The target was an Hpt domain-containing protein from a Xanthomonadales bacterium, or possibly one domain of it. The site in question was a patch of helix surface together with the neighbouring loops.

Target sequence: MSTDQALLELYFESLANRRGELQRGWDELRTGVGDEATVQRIKNHLHQLAGSAGAYGFAGLGDAARTLELVCADWLGAESAARDDVDRFSRRSQGDFDELDYQLEFVLQRAASA

The binder was a 116-residue nanobody that began as: EVQLVESGGGLVQAGGSLRLSCAASGSISSARYVGWYRQAPGKQRVVVASIRSDGTTMYSNSVKGRFTISRDNAKNTVYLQMNSLKPEDTAVYYCWLRKYGGERYWGQGTQVTVSS

Folding the sequences together gives this model.
Amino acid sequence: MSTDQALLELYFESLANRRGELQRGWDELRTGVGDEATVQRIKNHLHQLAGSAGAYGFAGLGDAARTLELVCADWLGAESAARDDVDRFSRRSQGDFDELDYQLEFVLQRAASA
Amino acid sequence: EVQLVESGGGLVQAGGSLRLSCAASGSISSARYVGWYRQAPGKQRVVVASIRSDGTTMYSNSVKGRFTISRDNAKNTVYLQMNSLKPEDTAVYYCWLRKYGGERYWGQGTQVTVSS
């Protein structure tokens, strides 16, 4: 296995792990278990995705991650009293999460087929 | 302070059903959310289902269509009807409650084991 192939395989493993963390975090928001710390953790994962996906040729994934990252940042930047409940926030942002998850699925299915 | 006690767990074959109950020491009608999460061996706790004070039910994707959450405010009890159980549903199931002020309460858990 070449060094480039080894690095790409590690990247795919990191994407799979990150997808699981994002799904778990999003479920916490959807069900009301989550809070500000949950949104911050999700945003941190999205920041890393947005920063790295372009380098591996996954512009669609990077764009989806950036979009949802900005949505999370807006929620985190609001005064605590002005913030939506996390389940309402997740509902109005669900379309952005679904696009992100679709892009992750697309990339990971390609990896499995290669 | 609210105390939560789960019951109804046990051993069941794949495809079977179980009904979990969670008795609360305080009124659940004043809670913003009540619900269930689970922890499988060697894994992190994950949310399963919840019901909001306005009656809205919410489910994780892994259980949607198979599990039903409900509550009986007069009995201060939350239920989880689990149908079409799979080995991957094996976990300790915890009741949880979140008040309007944000304070959260967790039960001690009940074991659910689904054999193949």

Residues are numbered sequentially along each chain, not by an antibody scheme. Each variant was made from the best design so far, called the baseline, and compared with it. All structures and binding outcomes here were computed, and none was measured.

## Tyr33Ile

Binder Tyr33 sat in CDR1, the first binding loop, and had no assignable contacts because the starting design could not be placed reliably on the target. With Tyr33Ile in the binder, predicted affinity rose, and this variant became the baseline. Ile33 rested against target Gly32, suggesting that a compact, branched side chain suited this loop better than a large ring.

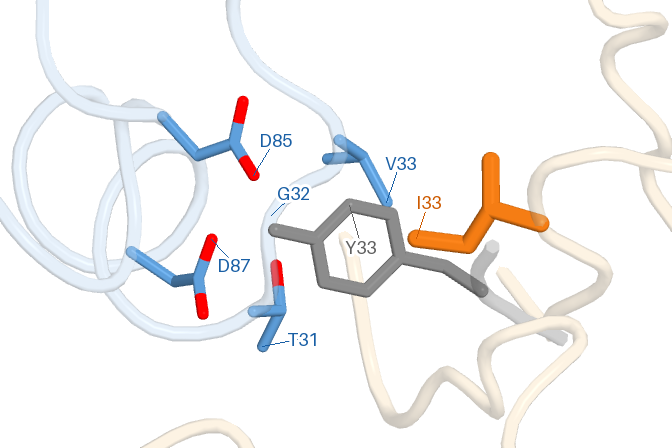
Tyr33Ile, with the old side chain in gray, the new one in orange, and target Thr31, Gly32, Val33, Asp85 and Asp87 in blue. Here and below, any dashes link polar atoms that lie close in one sampled model; the text counts only contacts that most of the models share.

## Arg98Ser

Arg98, in the binder's CDR3, only grazed target Val33, Gly34 and Asp35. Between Arg98Ser and the baseline, the predicted advantage went to the baseline. The variant had no dependable placement, perhaps because serine lacked the reach and positive charge to engage the acidic Asp35.

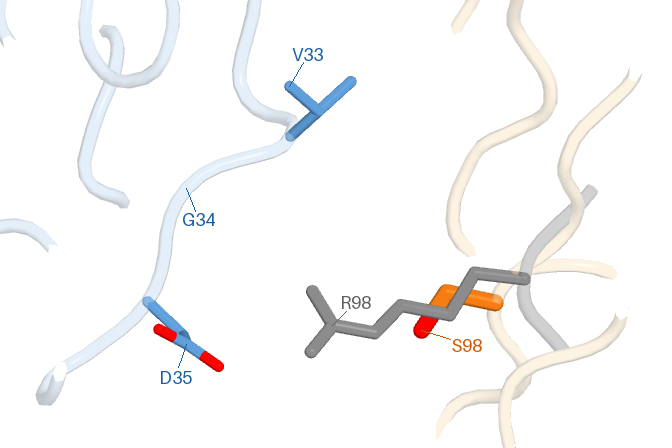
Arg98Ser beside target Val33, Gly34 and Asp35.

## Arg98Asn

Arg98Asn replaced the same lightly touching arginine with a neutral amide. In terms of modelled binding, it made the binder far inferior to the baseline. No clear binding mode emerged, and as with serine, a short polar group seemed a poor substitute for a long, charged one.

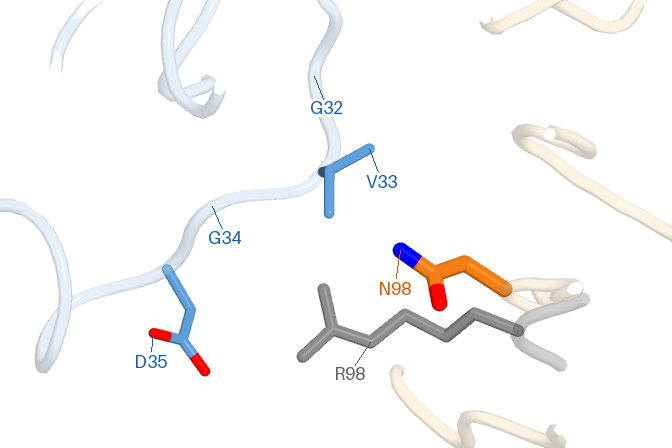
Arg98Asn with target Gly32 through Asp35.

## Arg104His

Binder Arg104, also in CDR3, formed a salt bridge with target Asp35. Arg104His went down as a predicted improvement and was carried forward. His104 made no lasting contact with the target, but binder Ile33 now reached target Val33 as well. The loops may have settled differently, though the contacts did not fully explain why giving up a salt bridge helped.

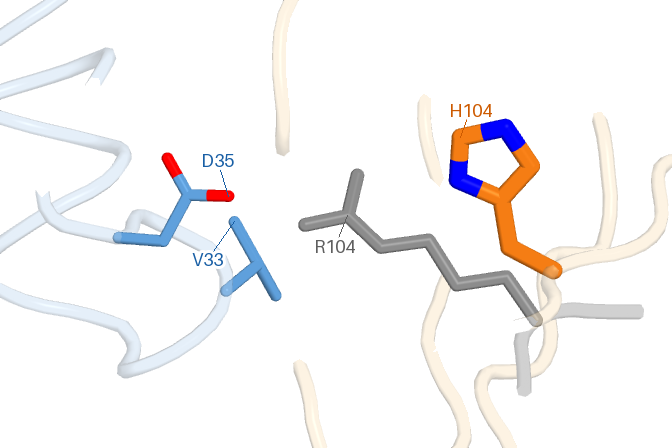
Arg104His with target Val33 and Asp35.

## Ser50Ile

Ser50, in the binder's CDR2, hydrogen-bonded to the backbone of target Thr31. The call for Ser50Ile was that predicted binding was sharply down. The complex became uncertain, plausibly because isoleucine removed the hydroxyl and added bulk close to the target's main chain.

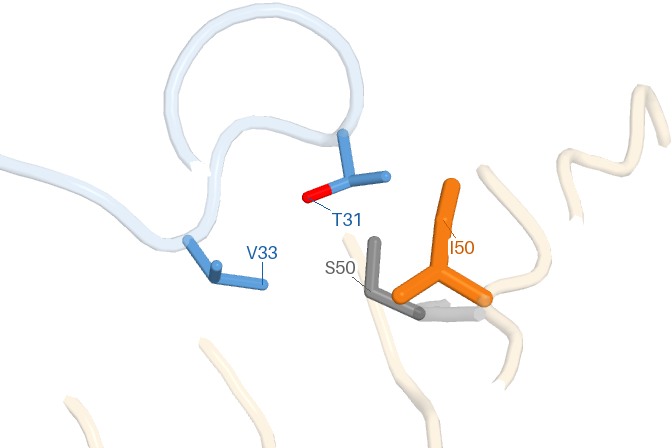
Ser50Ile near target Thr31 and Val33.

## Met58Tyr

Binder Met58, in CDR2, lay against target Thr31, Gly32 and Asp87. When Met58Tyr went in, computed affinity fell steeply. The variant could not be positioned with confidence, and the rigid ring may not have fitted where methionine could bend.

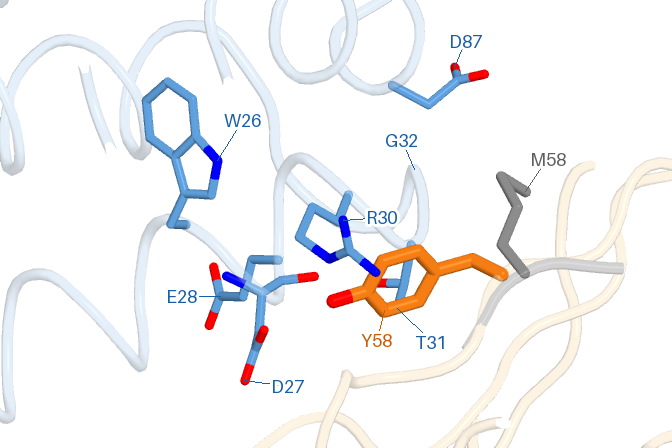
Met58Tyr laid onto the earlier design's pose, with target residues including Arg30, Thr31, Gly32 and Asp87.

## Arg52Tyr

Arg52, in the binder's CDR2, made salt bridges to target Asp85 and Asp87. Comparing Arg52Tyr with the baseline, the prediction strongly favored the baseline. No reliable arrangement remained, probably because neutral tyrosine could not replace the charge pairing with two carboxylates.

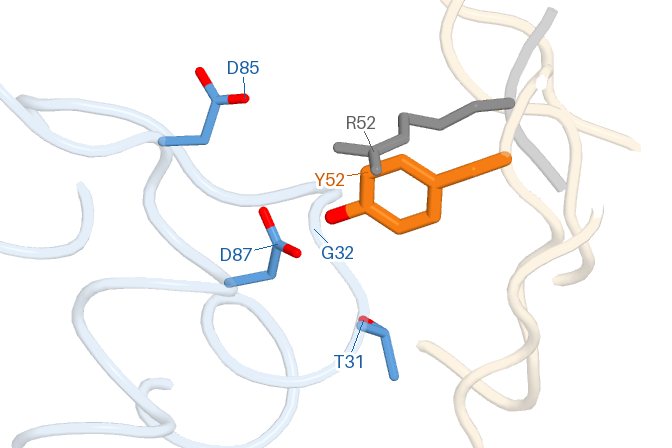
Arg52Tyr with target Thr31, Gly32, Asp85 and Asp87.

## Ser50Gln

Ser50Gln put a longer polar side chain where the binder's serine bonded to the backbone of target Thr31. For expected binding, this left the variant far behind the baseline. Its position on the target was unresolved. Glutamine can also form hydrogen bonds, so this result and the isoleucine one suggested that serine's small size mattered.

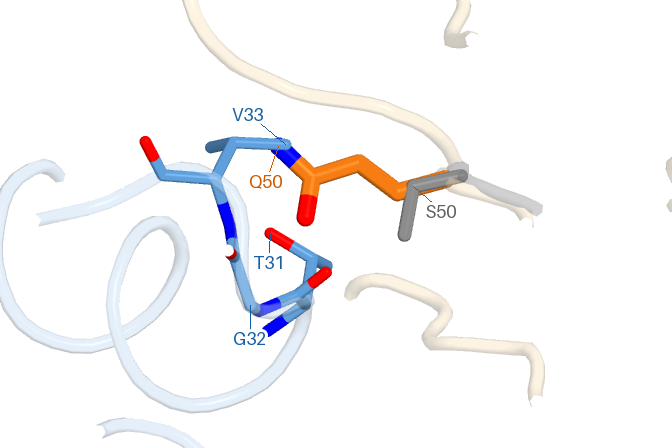
Ser50Gln laid onto the earlier design's pose, with target Thr31, Gly32 and Val33.

## Tyr59Arg

Binder Tyr59, in CDR2, brushed target Arg30 and Thr31. Tyr59Arg registered as essentially no change in predicted binding, so the baseline kept its tyrosine. Arginine touched the same two residues just as lightly, implying that neither side chain contributed much.

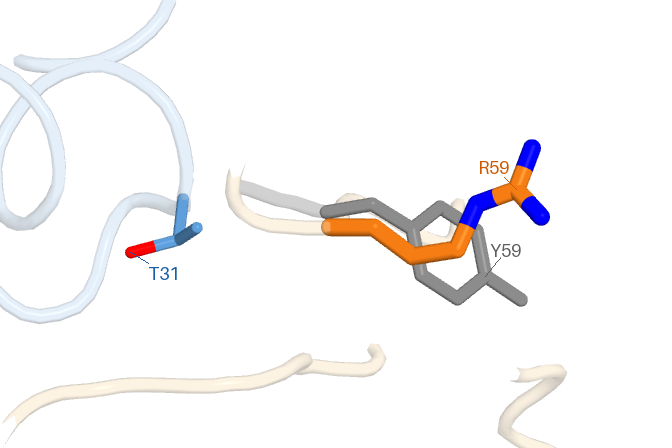
Tyr59Arg next to target Thr31.

## Arg52Glu

Arg52Glu reversed the charge of the binder residue that paired with target Asp85 and Asp87. The verdict was a large drop in modelled binding. No trustworthy complex was obtained, consistent with a glutamate being repelled by the two aspartates.

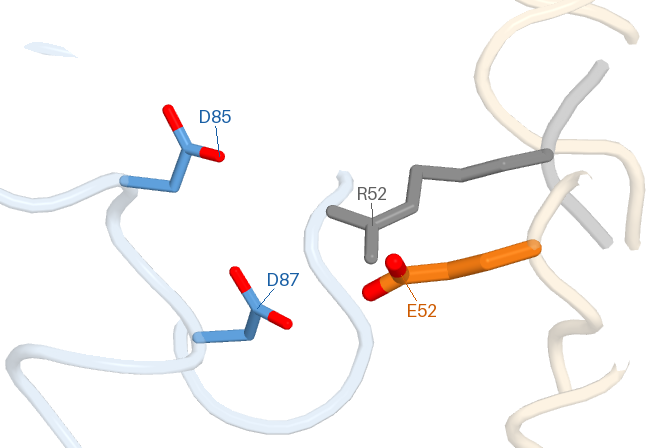
Arg52Glu with target Asp85 and Asp87.

## Met58Glu

Met58Glu placed an acid where the binder's methionine met target Thr31, Gly32 and Asp87. With this mutation, predicted affinity fell a long way. The binder lacked a well-defined seat, possibly because the new negative charge came too close to Asp87.

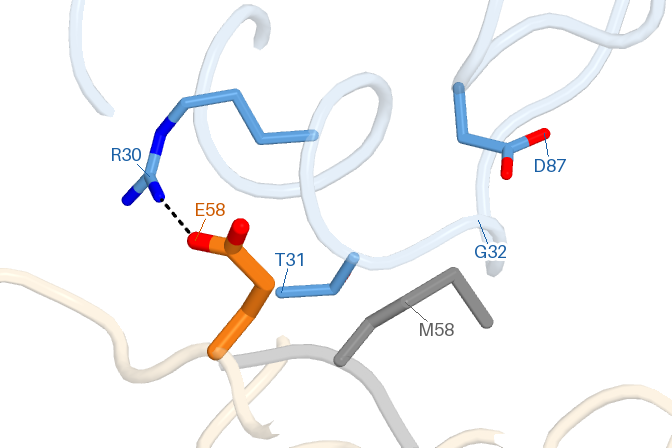
Met58Glu among target Arg30, Thr31, Gly32 and Asp87.

## Met58Ser

Met58Ser exchanged that same methionine, lying across target Thr31, Gly32 and Asp87, for a small polar residue. Against the baseline, the predicted advantage went to the variant, which became the new baseline. Ser58 kept only the contact with Thr31. Taken with the tyrosine and glutamate results, this suggested that a small, uncharged side chain let CDR2 sit more comfortably, even while touching less.

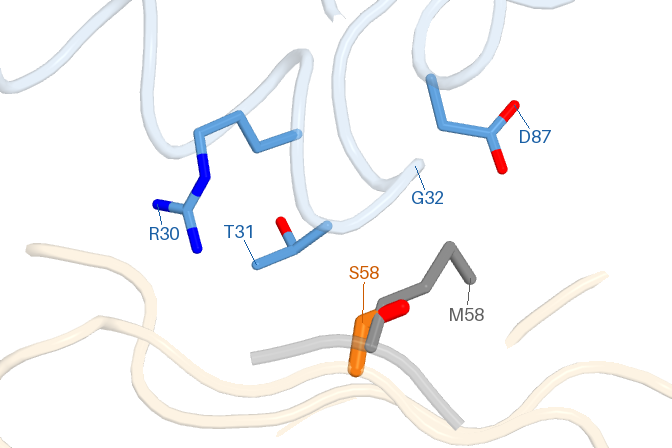
Met58Ser among target Arg30, Thr31, Gly32 and Asp87.

## Trp96Val

Trp96, in the binder's CDR3, pressed against target Val33. In terms of computed binding, Trp96Val made the binder inferior to the baseline. Val96 had no consistent partner on the target. Elsewhere, binder Arg32 gained a hydrogen bond to the backbone of target Gly32, and binder Tyr37 met target Glu28, but these apparently did not make up for losing tryptophan's broad nonpolar face.

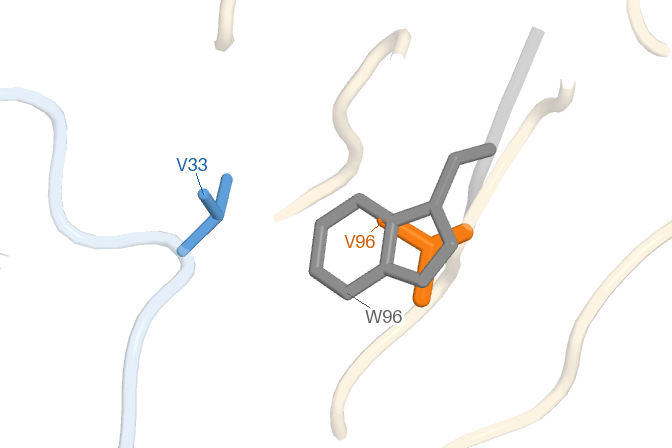
Trp96Val beside target Val33.

## Ile33Leu

Binder Ile33 nestled against target Gly32 and Val33, and Ile33Leu swapped it for its isomer. The call was that predicted binding was far down. The variant had no convincing placement. Because the two residues match in size and are similarly hydrophobic, isoleucine's branching next to the backbone was probably what counted.

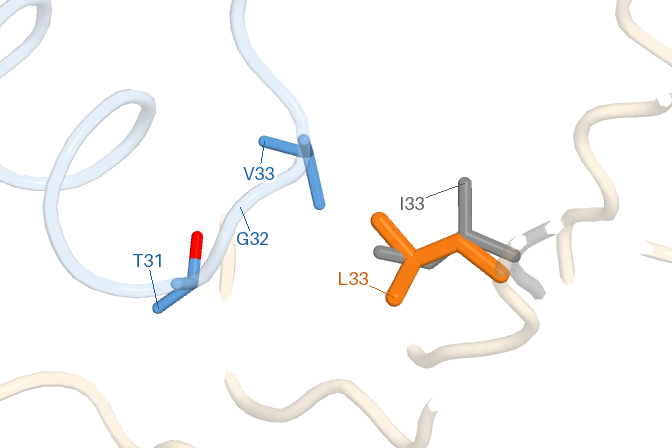
Ile33Leu with target Thr31, Gly32 and Val33.

## Ile33Lys

Ile33Lys brought a long, charged side chain to the binder's contact with target Gly32 and Val33. Once it was in, expected affinity fell heavily. The binding geometry became unclear, and flexible lysine likely offered a poor match for this small nonpolar surface.

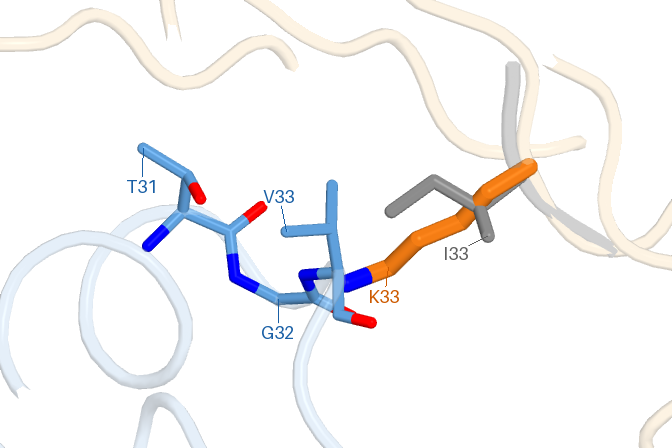
Ile33Lys laid onto the earlier design's pose, with target Thr31, Gly32 and Val33.

## Ile33Tyr

Ile33Tyr restored the binder's original residue in place of the isoleucine touching target Gly32 and Val33. Here the baseline held a wide predicted advantage. Like the starting design, the variant could not be placed reliably, which suggested that Ser58 and His104 could not compensate for a ring at this position.

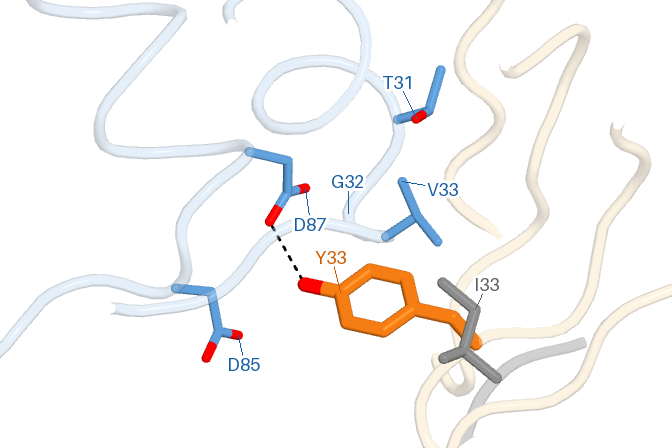
Ile33Tyr with target Thr31, Gly32, Val33, Asp85 and Asp87.

## Arg52Leu

In this baseline, binder Arg52 formed a salt bridge with target Asp87 alone. For modelled binding, Arg52Leu made the variant far inferior. No settled complex emerged, and as with tyrosine and glutamate, the likeliest cause was the missing positive charge.

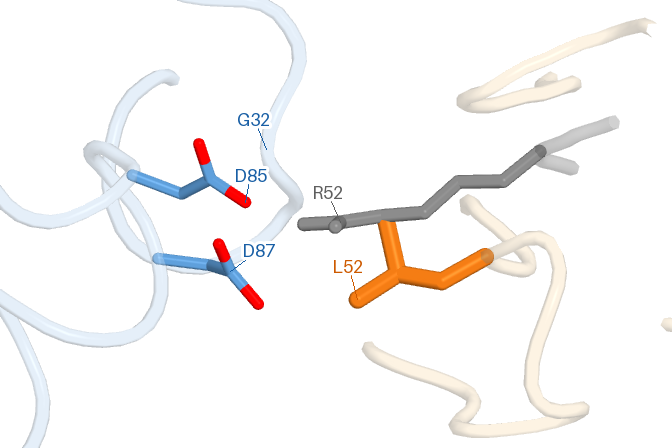
Arg52Leu with target Gly32, Asp85 and Asp87.

## The resulting design

The best design overall was Tyr33Ile + Met58Ser + Arg104His. It was predicted to bind far better than the start, although its interface was modelled with only moderate confidence.

Final sequence: EVQLVESGGGLVQAGGSLRLSCAASGSISSARIVGWYRQAPGKQRVVVASIRSDGTTSYSNSVKGRFTISRDNAKNTVYLQMNSLKPEDTAVYYCWLRKYGGEHYWGQGTQVTVSS

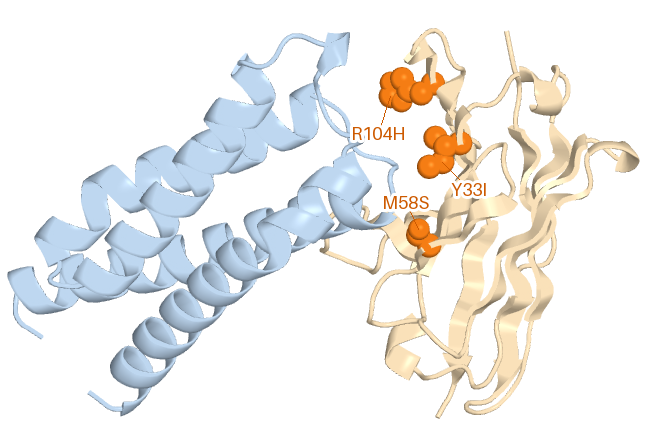
The whole final complex, with the target in pale blue, the binder in pale orange, and side chains that differ from the start as orange spheres.

## What this target wants

The modelled interface centred on target Thr31, Gly32 and Val33. Binder Ile33, Tyr37, Val47 and Trp96 gathered around target Val33, while binder Ser50 and Ser58 met Thr31. Charge pairs flanked this core: binder Arg52 with target Asp87, and binder Arg98 with target Asp35. Arg98 also hydrogen-bonded to the backbone of target Val33, and the backbone of binder Tyr59 bonded to target Arg30.

The binder's framework covered the adjoining helix. Gln44 hydrogen-bonded to target Glu21 and Arg24, Val46 leaned on Arg24, and Val47 reached target Asp27, Glu28 and Thr31. These framework positions were never mutated, so their preferences remained unknown.

For the binder, the predictions favor isoleucine specifically at 33, a large aromatic at 96, arginines at 52 and 98, and small serines at 50 and 58. They prefer histidine to arginine at 104 and accept either tyrosine or arginine at 59. They disfavor removing the positive charge at 52 or 98, adding bulk at 50 or 58, and placing an acid near target Asp85 or Asp87.